# Fitting an antibody to the charged helices of a DUF2630 protein

A site rich in both acids and bases poses an awkward chemical problem. On this DUF2630 family protein from Acidimicrobiia, one helical stretch carries aspartates and glutamates, while another presents a cluster of arginines. A binder must accommodate both, and pay for stripping water from any charge it buries.

Target sequence: MLLRDTIDELDGLIVELVELRDSLTRAEQAESVDNALWDAEAALRRVARRADARAHTVRRAIELQLAEETHRDGPNDLRTA

Starting antibody Fv: VH: EVQLVESGGGLVQPGKSLKLSCEASGFTFSDYDDHWVRQAPGRGLESVAYINYDGSYKKYADAVKGRFTVSRDNAKNLLFLQMNILKSEDTAMYYCAREGDDIDYWGQGTMVTVSS VL: DIQMTQSPSSLPASLGDRVTINCQASQDVGISLNWYQQKPGKAPKLLIYYAYLLEDGVPSRFSGSGSGRDSSFTISSLESEDIGSYYCQQFKSSPWTFGPGTKLEIK

Predicted starting complex, target first:
Amino acid sequence: MLLRDTIDELDGLIVELVELRDSLTRAEQAESVDNALWDAEAALRRVARRADARAHTVRRAIELQLAEETHRDGPNDLRTA
Amino acid sequence: EVQLVESGGGLVQPGKSLKLSCEASGFTFSDYDDHWVRQAPGRGLESVAYINYDGSYKKYADAVKGRFTVSRDNAKNLLFLQMNILKSEDTAMYYCAREGDDIDYWGQGTMVTVSS
Amino acid sequence: DIQMTQSPSSLPASLGDRVTINCQASQDVGISLNWYQQKPGKAPKLLIYYAYLLEDGVPSRFSGSGSGRDSSFTISSLESEDIGSYYCQQFKSSPWTFGPGTKLEIK
Repeated sequence: MLLRDTIDELDGLIVELVELRDSLTRAEQAESVDNALWDAEAALRRVARRADARAHTVRRAIELQLAEETHRDGPNDLRTA
Repeated sequence: EVQLVESGGGLVQPGKSLKLSCEASGFTFSDYDDHWVRQAPGRGLESVAYINYDGSYKKYADAVKGRFTVSRDNAKNLLFLQMNILKSEDTAMYYCAREGDDIDYWGQGTMVTVSS
Repeated sequence: DIQMTQSPSSLPASLGDRVTINCQASQDVGISLNWYQQKPGKAPKLLIYYAYLLEDGVPSRFSGSGSGRDSSFTISSLESEDIGSYYCQQFKSSPWTFGPGTKLEIK
């Protein structure tokens, strides 16, 4: 679930970045750069936010897994033996 | 808790002006782009205006260009929509909305009614 | 501006039905497309982003598919809390635009 969701979101980010590059290339060729640069900043900031939000989601899942592993592997295995 | 609270709606006559406000709290307002979106009674959602995080870039729907101006005051956590030369087709609920990775938080809306 | 259309505009359905709403863009939007739910008197709520990814906390009976100009939204088994209006929205280019909406009603 988490890994597949993360892969799928990465695929979406890659598509968005490729589309942005293509849009900038077209704007450069047509010499219509003013709004294209403003739109590019907004798009890059949006992509950065999505990546950051995913990183936090992954970090929270890692922390939860570590807490569960510490509890499951608790002292009953070693100290009572 | 992220909150957006619109105010300033009301009943106005055609040709008059109205200024809407949106107060943001629970997040760093100056890090986010913002939108005004409206919904006429019984109709769908329509984007009205966009403003980037520091106010240096703005975009408007064709229906409101030249009549509406979006602005923001980052020191006070306020977003504004100045609506001039109001028309009956501007009658709608107006929402302010934050752009995170998507439009992720919306206010409750403020109703604007333009009627003679 | 990219124009968005939806069909149907009104959709009467029974509890437990599979419901499908279609969305079409005037230009290729790739997967830069969202689906929103709006209940009466409430602000819209994001359900699906990148055409097919579920927002956190959204039930798995909701799904999205498609890319380019044609996308669809499906509820696999309608529940009473799903009544409301549904909107597609493109974020490929500014200004972001919404479909005209589909009103989902109990018949």

Numbering is sequential along each chain. All structures and outcomes came from computation, not measurement. Each step was compared with the parent, the best design up to that point.

In the starting model, the heavy chain faced target Trp38 and the arginines at 45, 46, 49 and 50. The light chain lay mainly along the target's acidic stretch, from Asp8 to Glu19.

## Step 1: light-chain p.Leu53Tyr

With p.Leu53Tyr in CDR-L2, the design ranked lower and the parent stayed. Leucine had rested against target Asp8 and Glu9. The larger tyrosine may have fitted poorly, but the variant yielded no reliable binding pose to check.

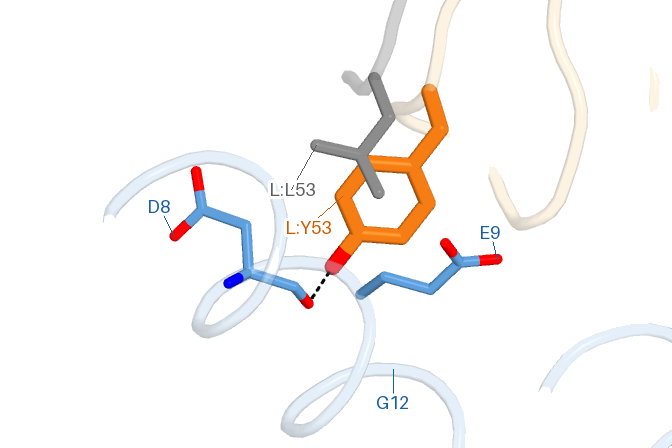
Light-chain p.Leu53Tyr near target Asp8, Glu9 and Gly12, with the old side chain gray, the new one orange and target residues blue. Dashes in these pictures mark polar contacts in a single prediction; the text counts only contacts that most of the models share.

## Step 2: heavy-chain p.Tyr57Phe, light-chain p.Gly30Ser and p.Tyr50Asp

Together, heavy-chain p.Tyr57Phe and light-chain p.Gly30Ser and p.Tyr50Asp ranked worse and were dropped. Tyr57 had leaned on target Trp38, and Gly30 had grazed Glu19. Tyr50 had covered target Gly12, Leu13 and Arg50, hydrogen bonding to Glu16 and Arg50. Aspartate could be repelled by Glu16, but the pose was uncertain and no single mutation could be blamed.

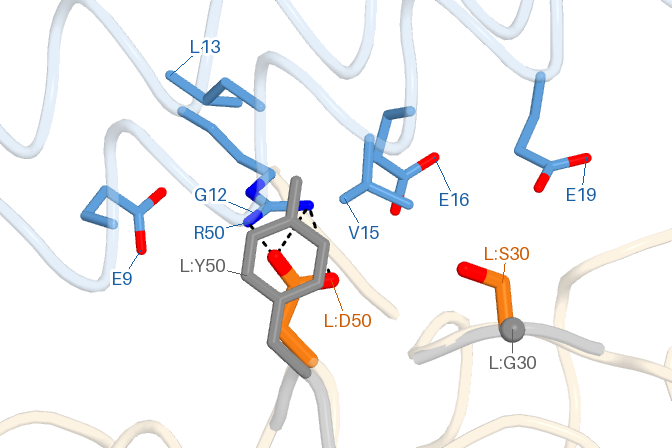
Light-chain p.Tyr50Asp and p.Gly30Ser with target Gly12, Leu13, Glu16, Glu19 and Arg50.

## Step 3: light-chain p.Tyr52His

The CDR-L2 mutation p.Tyr52His ranked higher and entered the parent. Both side chains only brushed target Asp8, so local contacts did not explain the gain. Elsewhere, light-chain Tyr49 gained a hydrogen bond to target Glu9 and heavy-chain Tyr57 reached Asp39, while heavy-chain Tyr32 left Arg49.

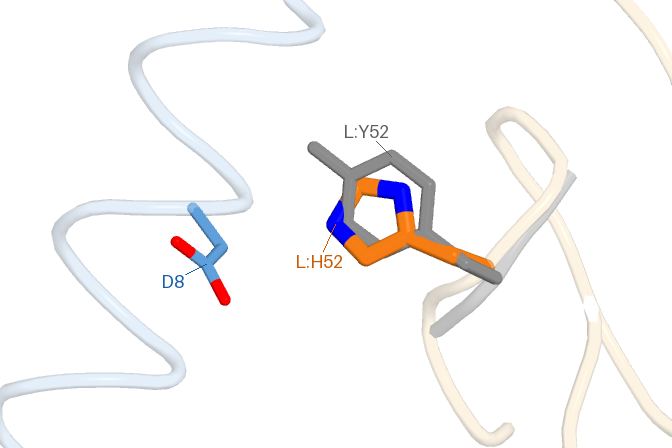
Light-chain p.Tyr52His beside target Asp8.

## Step 4: light-chain p.Phe91Trp

In CDR-L3, p.Phe91Trp ranked about level and was not kept. Phenylalanine had skimmed target Glu16 and Arg46, whereas tryptophan settled against Glu16. The added contact brought no evident benefit.

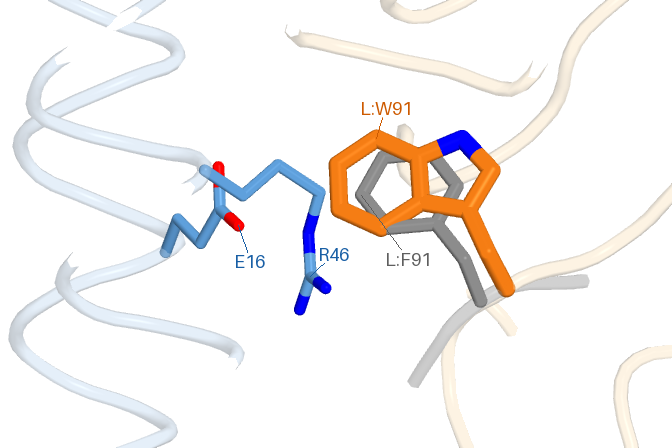
Light-chain p.Phe91Trp with target Glu16 and Arg46.

## Step 5: light-chain p.Leu53Val

The ranking hardly moved with p.Leu53Val, so leucine remained. Valine preserved the packing against target Asp8 and Glu9, suggesting that a smaller aliphatic group could do the same job.

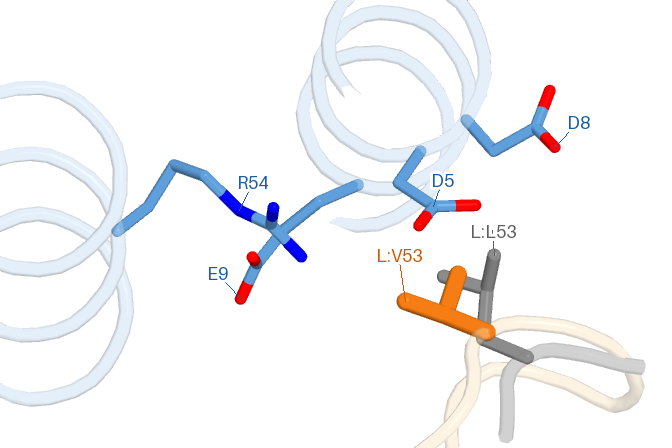
Light-chain p.Leu53Val near target Asp5, Asp8, Glu9 and Arg54.

## Step 6: heavy-chain p.Asp102Ser

The CDR-H3 mutation p.Asp102Ser was expected to enhance affinity and was carried forward. Aspartate had formed a salt bridge with target Arg50, which serine scarcely reached, and heavy-chain Tyr32 returned to Arg49. Perhaps the bridge had not repaid the cost of desolvating an acid next to heavy-chain Asp101.

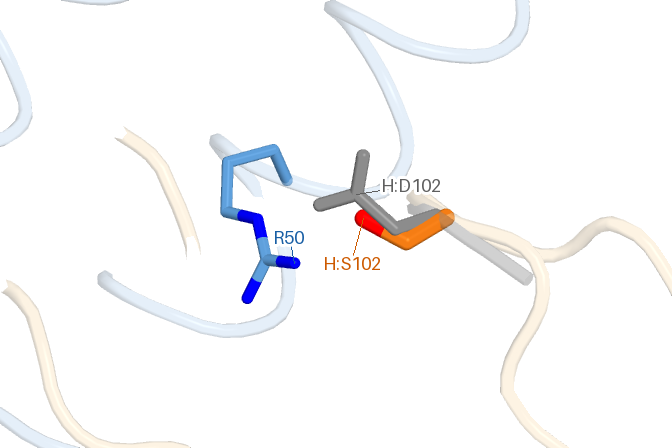
Heavy-chain p.Asp102Ser beside target Arg50.

## Step 7: heavy-chain p.Asp33Tyr

Introducing p.Asp33Tyr into CDR-H1 ranked worse, leaving the parent unchanged. Aspartate, initially salt-bridged to target Arg45, by now made only glancing contact with it and Ala42. Tyrosine packed against both, but heavy-chain Asp31 and Tyr53 lost hydrogen bonds to target Arg45 and Glu41, respectively. Heavy-chain Asp101 also approached the like charge of target Glu9. In these surroundings, the ring seemed to cost more than it contributed.

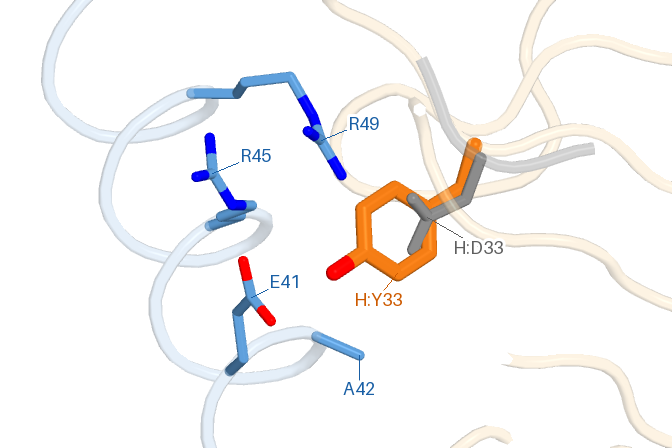
Heavy-chain p.Asp33Tyr with target Glu41, Ala42, Arg45 and Arg49.

## Step 8: light-chain p.Ser94Ala

The design carrying p.Ser94Ala in CDR-L3 ranked lower and was set aside. Neither residue touched the target consistently, although light-chain Phe91 lost contact with target Glu16. The contacts offered no clear explanation.

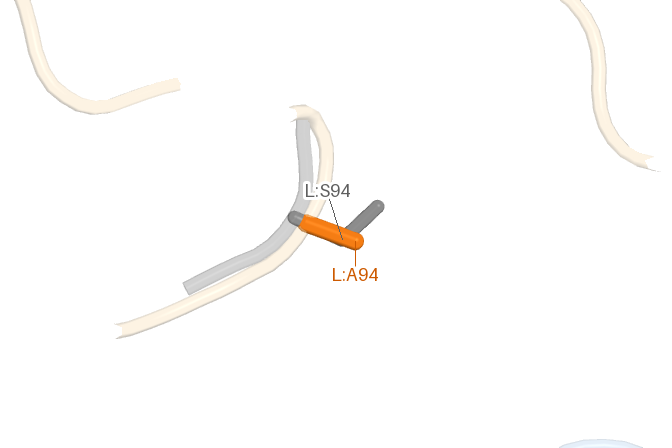
Light-chain p.Ser94Ala, with no target residue close enough to draw.

## Step 9: light-chain p.Leu53His

The p.Leu53His variant ranked far lower and was discarded. In this parent, leucine lay against target Asp5, Asp8 and Glu9, and histidine retained only the last two. Light-chain Tyr49 and His52 lost hydrogen bonds to target Arg54 and Asp8, respectively, suggesting that the polar ring unsettled its neighbors.

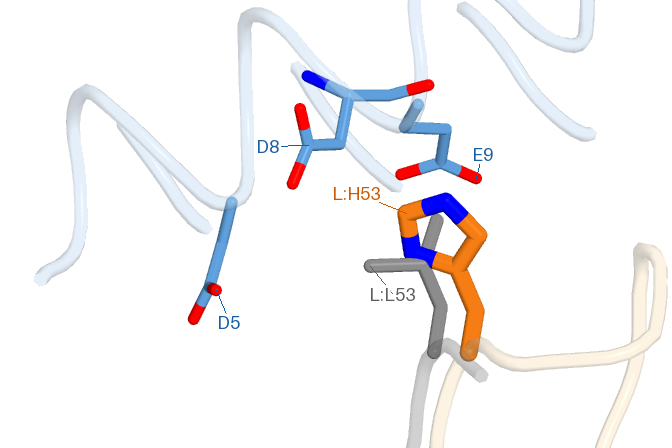
Light-chain p.Leu53His with target Asp5, Asp8 and Glu9.

## Step 10: light-chain p.Leu53Asn

With p.Leu53Asn, affinity was expected to fall sharply, and leucine stayed. Asparagine only grazed target Glu9, and the same two neighboring hydrogen bonds vanished. Because the residues are similar in size, leucine's nonpolar surface probably mattered, even among acids.

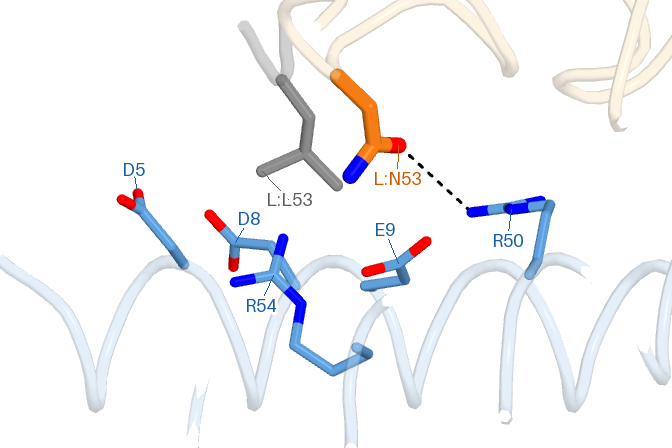
Light-chain p.Leu53Asn near target Asp5, Asp8, Glu9, Arg50 and Arg54.

## Step 11: heavy-chain p.Tyr32Gln, p.Asp33Tyr and p.Ile103Phe

Combining p.Tyr32Gln, p.Asp33Tyr and p.Ile103Phe ranked better, and all three joined the parent. Gln32 gave up tyrosine's contact with target Arg49, which heavy-chain Phe29 took over. Tyr33 again packed against target Ala42 and Arg45, and Phe103 brushed Arg46 and Arg50 where isoleucine had made no lasting contact. Heavy-chain Asp31 traded its backbone hydrogen bond to target Arg45 for a salt bridge.

Since p.Asp33Tyr alone had ranked worse, its partners may have helped accommodate the ring, but the gain could only be credited to the set.

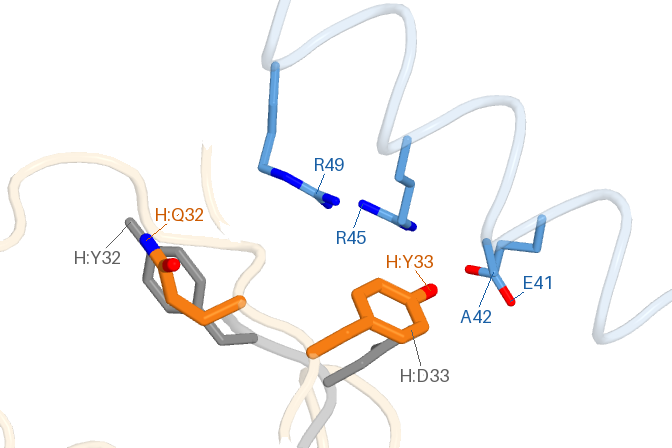
Heavy-chain p.Asp33Tyr and p.Tyr32Gln with target Glu41, Ala42, Arg45 and Arg49.

## Step 12: light-chain p.Tyr50Phe

The CDR-L2 mutation p.Tyr50Phe ranked much worse and was dropped. Phenylalanine still covered target Gly12 and Leu13 and now touched Arg50, but it lost tyrosine's packing and hydrogen bond with Glu16. Light-chain Lys92 and Ser94 also lost hydrogen bonds to target Ser23 and Asp39, respectively. The hydroxyl appeared to help anchor the light chain.

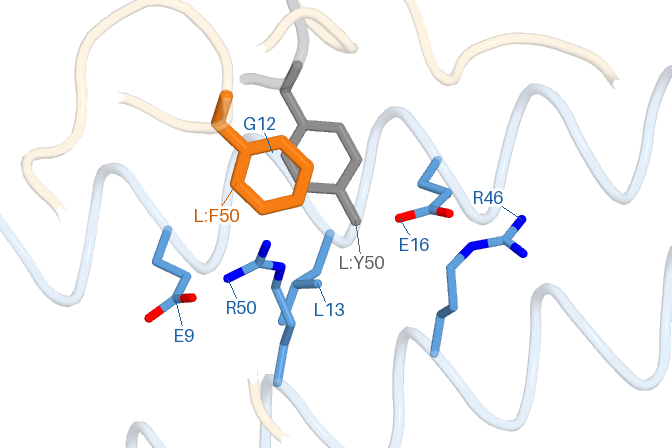
Light-chain p.Tyr50Phe with target Gly12, Leu13, Glu16 and Arg50.

## Step 13: light-chain p.His52Tyr

Reverting with p.His52Tyr left the ranking essentially unchanged, so histidine stayed. It had no persistent target contact in this parent, and tyrosine merely skimmed target Asp11 and Gly12. Its earlier advantage apparently depended on the surrounding sequence.

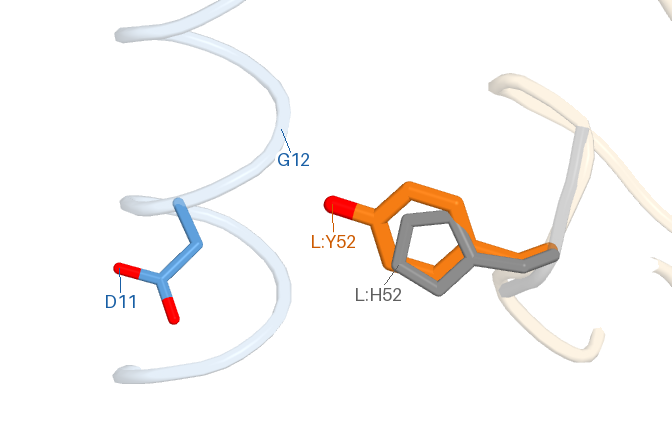
Light-chain p.His52Tyr near target Asp11 and Gly12.

## Step 14: light-chain p.Tyr50Gln

The p.Tyr50Gln mutation was expected to reduce affinity greatly and was not adopted. Glutamine kept the hydrogen bond to target Glu16 and the contact with Gly12, but stopped packing against Leu13 and Glu16. Read alongside phenylalanine, this suggested that the position needed both a broad ring and a hydrogen-bond donor.

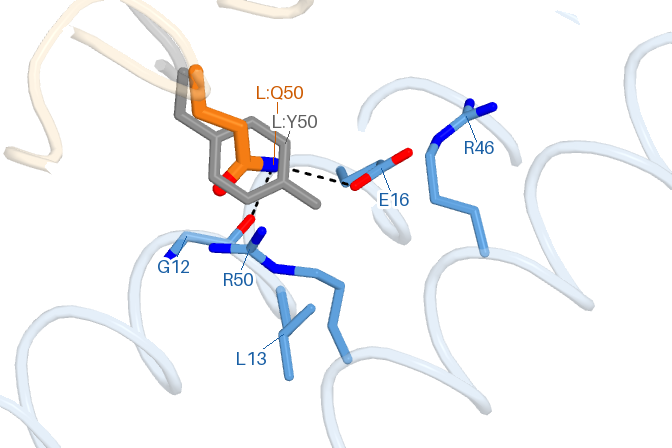
Light-chain p.Tyr50Gln with target Gly12, Leu13 and Glu16.

## Step 15: light-chain p.Ser93His

In CDR-L3, p.Ser93His ranked on a par with the parent, which was retained. Histidine turned serine's faint contact with target Asp39 into a hydrogen bond, perhaps only replacing one that water could supply.

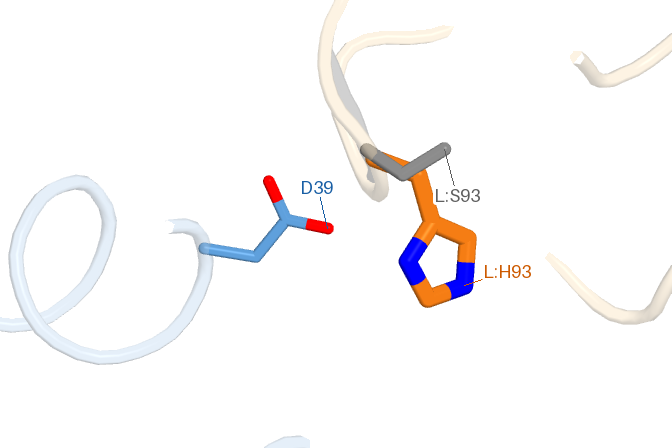
Light-chain p.Ser93His beside target Asp39.

## Step 16: light-chain p.Leu53Phe

The p.Leu53Phe variant ranked lower and was not kept. Leucine here rested on target Asp8, and phenylalanine reached Gly12 as well. More contact did not help, consistent with a preference for aliphatic shapes over rings.

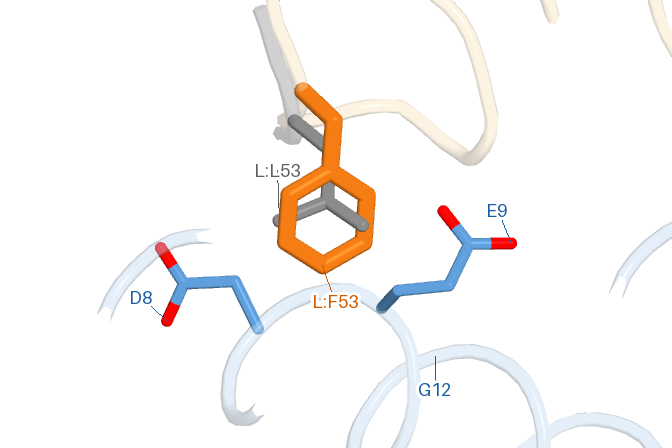
Light-chain p.Leu53Phe with target Asp8, Glu9 and Gly12.

## The resulting antibody

The best design came from step 11. It ranked far higher than the start and had a confidently predicted interface. It carried light-chain p.Tyr52His and heavy-chain p.Tyr32Gln, p.Asp33Tyr, p.Asp102Ser and p.Ile103Phe.

Final sequence: VH: EVQLVESGGGLVQPGKSLKLSCEASGFTFSDQYDHWVRQAPGRGLESVAYINYDGSYKKYADAVKGRFTVSRDNAKNLLFLQMNILKSEDTAMYYCAREGDSFDYWGQGTMVTVSS VL: DIQMTQSPSSLPASLGDRVTINCQASQDVGISLNWYQQKPGKAPKLLIYYAHLLEDGVPSRFSGSGSGRDSSFTISSLESEDIGSYYCQQFKSSPWTFGPGTKLEIK

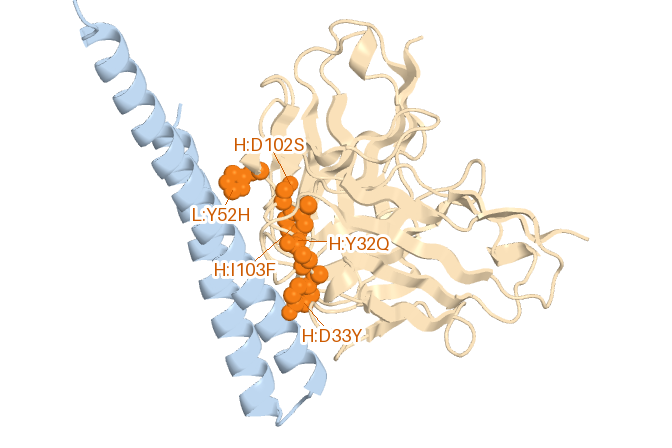
The final complex, with the target pale blue, the binder pale orange and side chains that differ from the start as orange spheres.

## What this target wants from a binder

Along the acidic helix, the predictions favor tyrosine at light-chain 50, covering target Gly12 and Leu13 while hydrogen bonding to Glu16. They also favor aliphatic leucine or valine at light-chain 53, against target Asp8. Serine is preferred to alanine at light-chain 94, which hydrogen bonded to target Asp39 in the final model.

At the arginines, the favored design mixes acids with rings. Heavy-chain Asp31 pairs with target Arg45, and heavy-chain Glu99 with Arg46 and Arg49. Heavy-chain Phe29, Tyr33 and Tyr53 and light-chain Tyr49 and Phe91 supply packing, while heavy-chain Tyr57 covers target Trp38. Most of these were never varied alone, so their roles rest on the modelled structure.

The predictions argue against removing the ring or hydroxyl at light-chain 50, placing polar or aromatic residues at light-chain 53, and introducing heavy-chain Tyr33 on its own. They also caution against giving every arginine an acid: at heavy-chain 102, neutral serine ranked above a salt-bridging aspartate.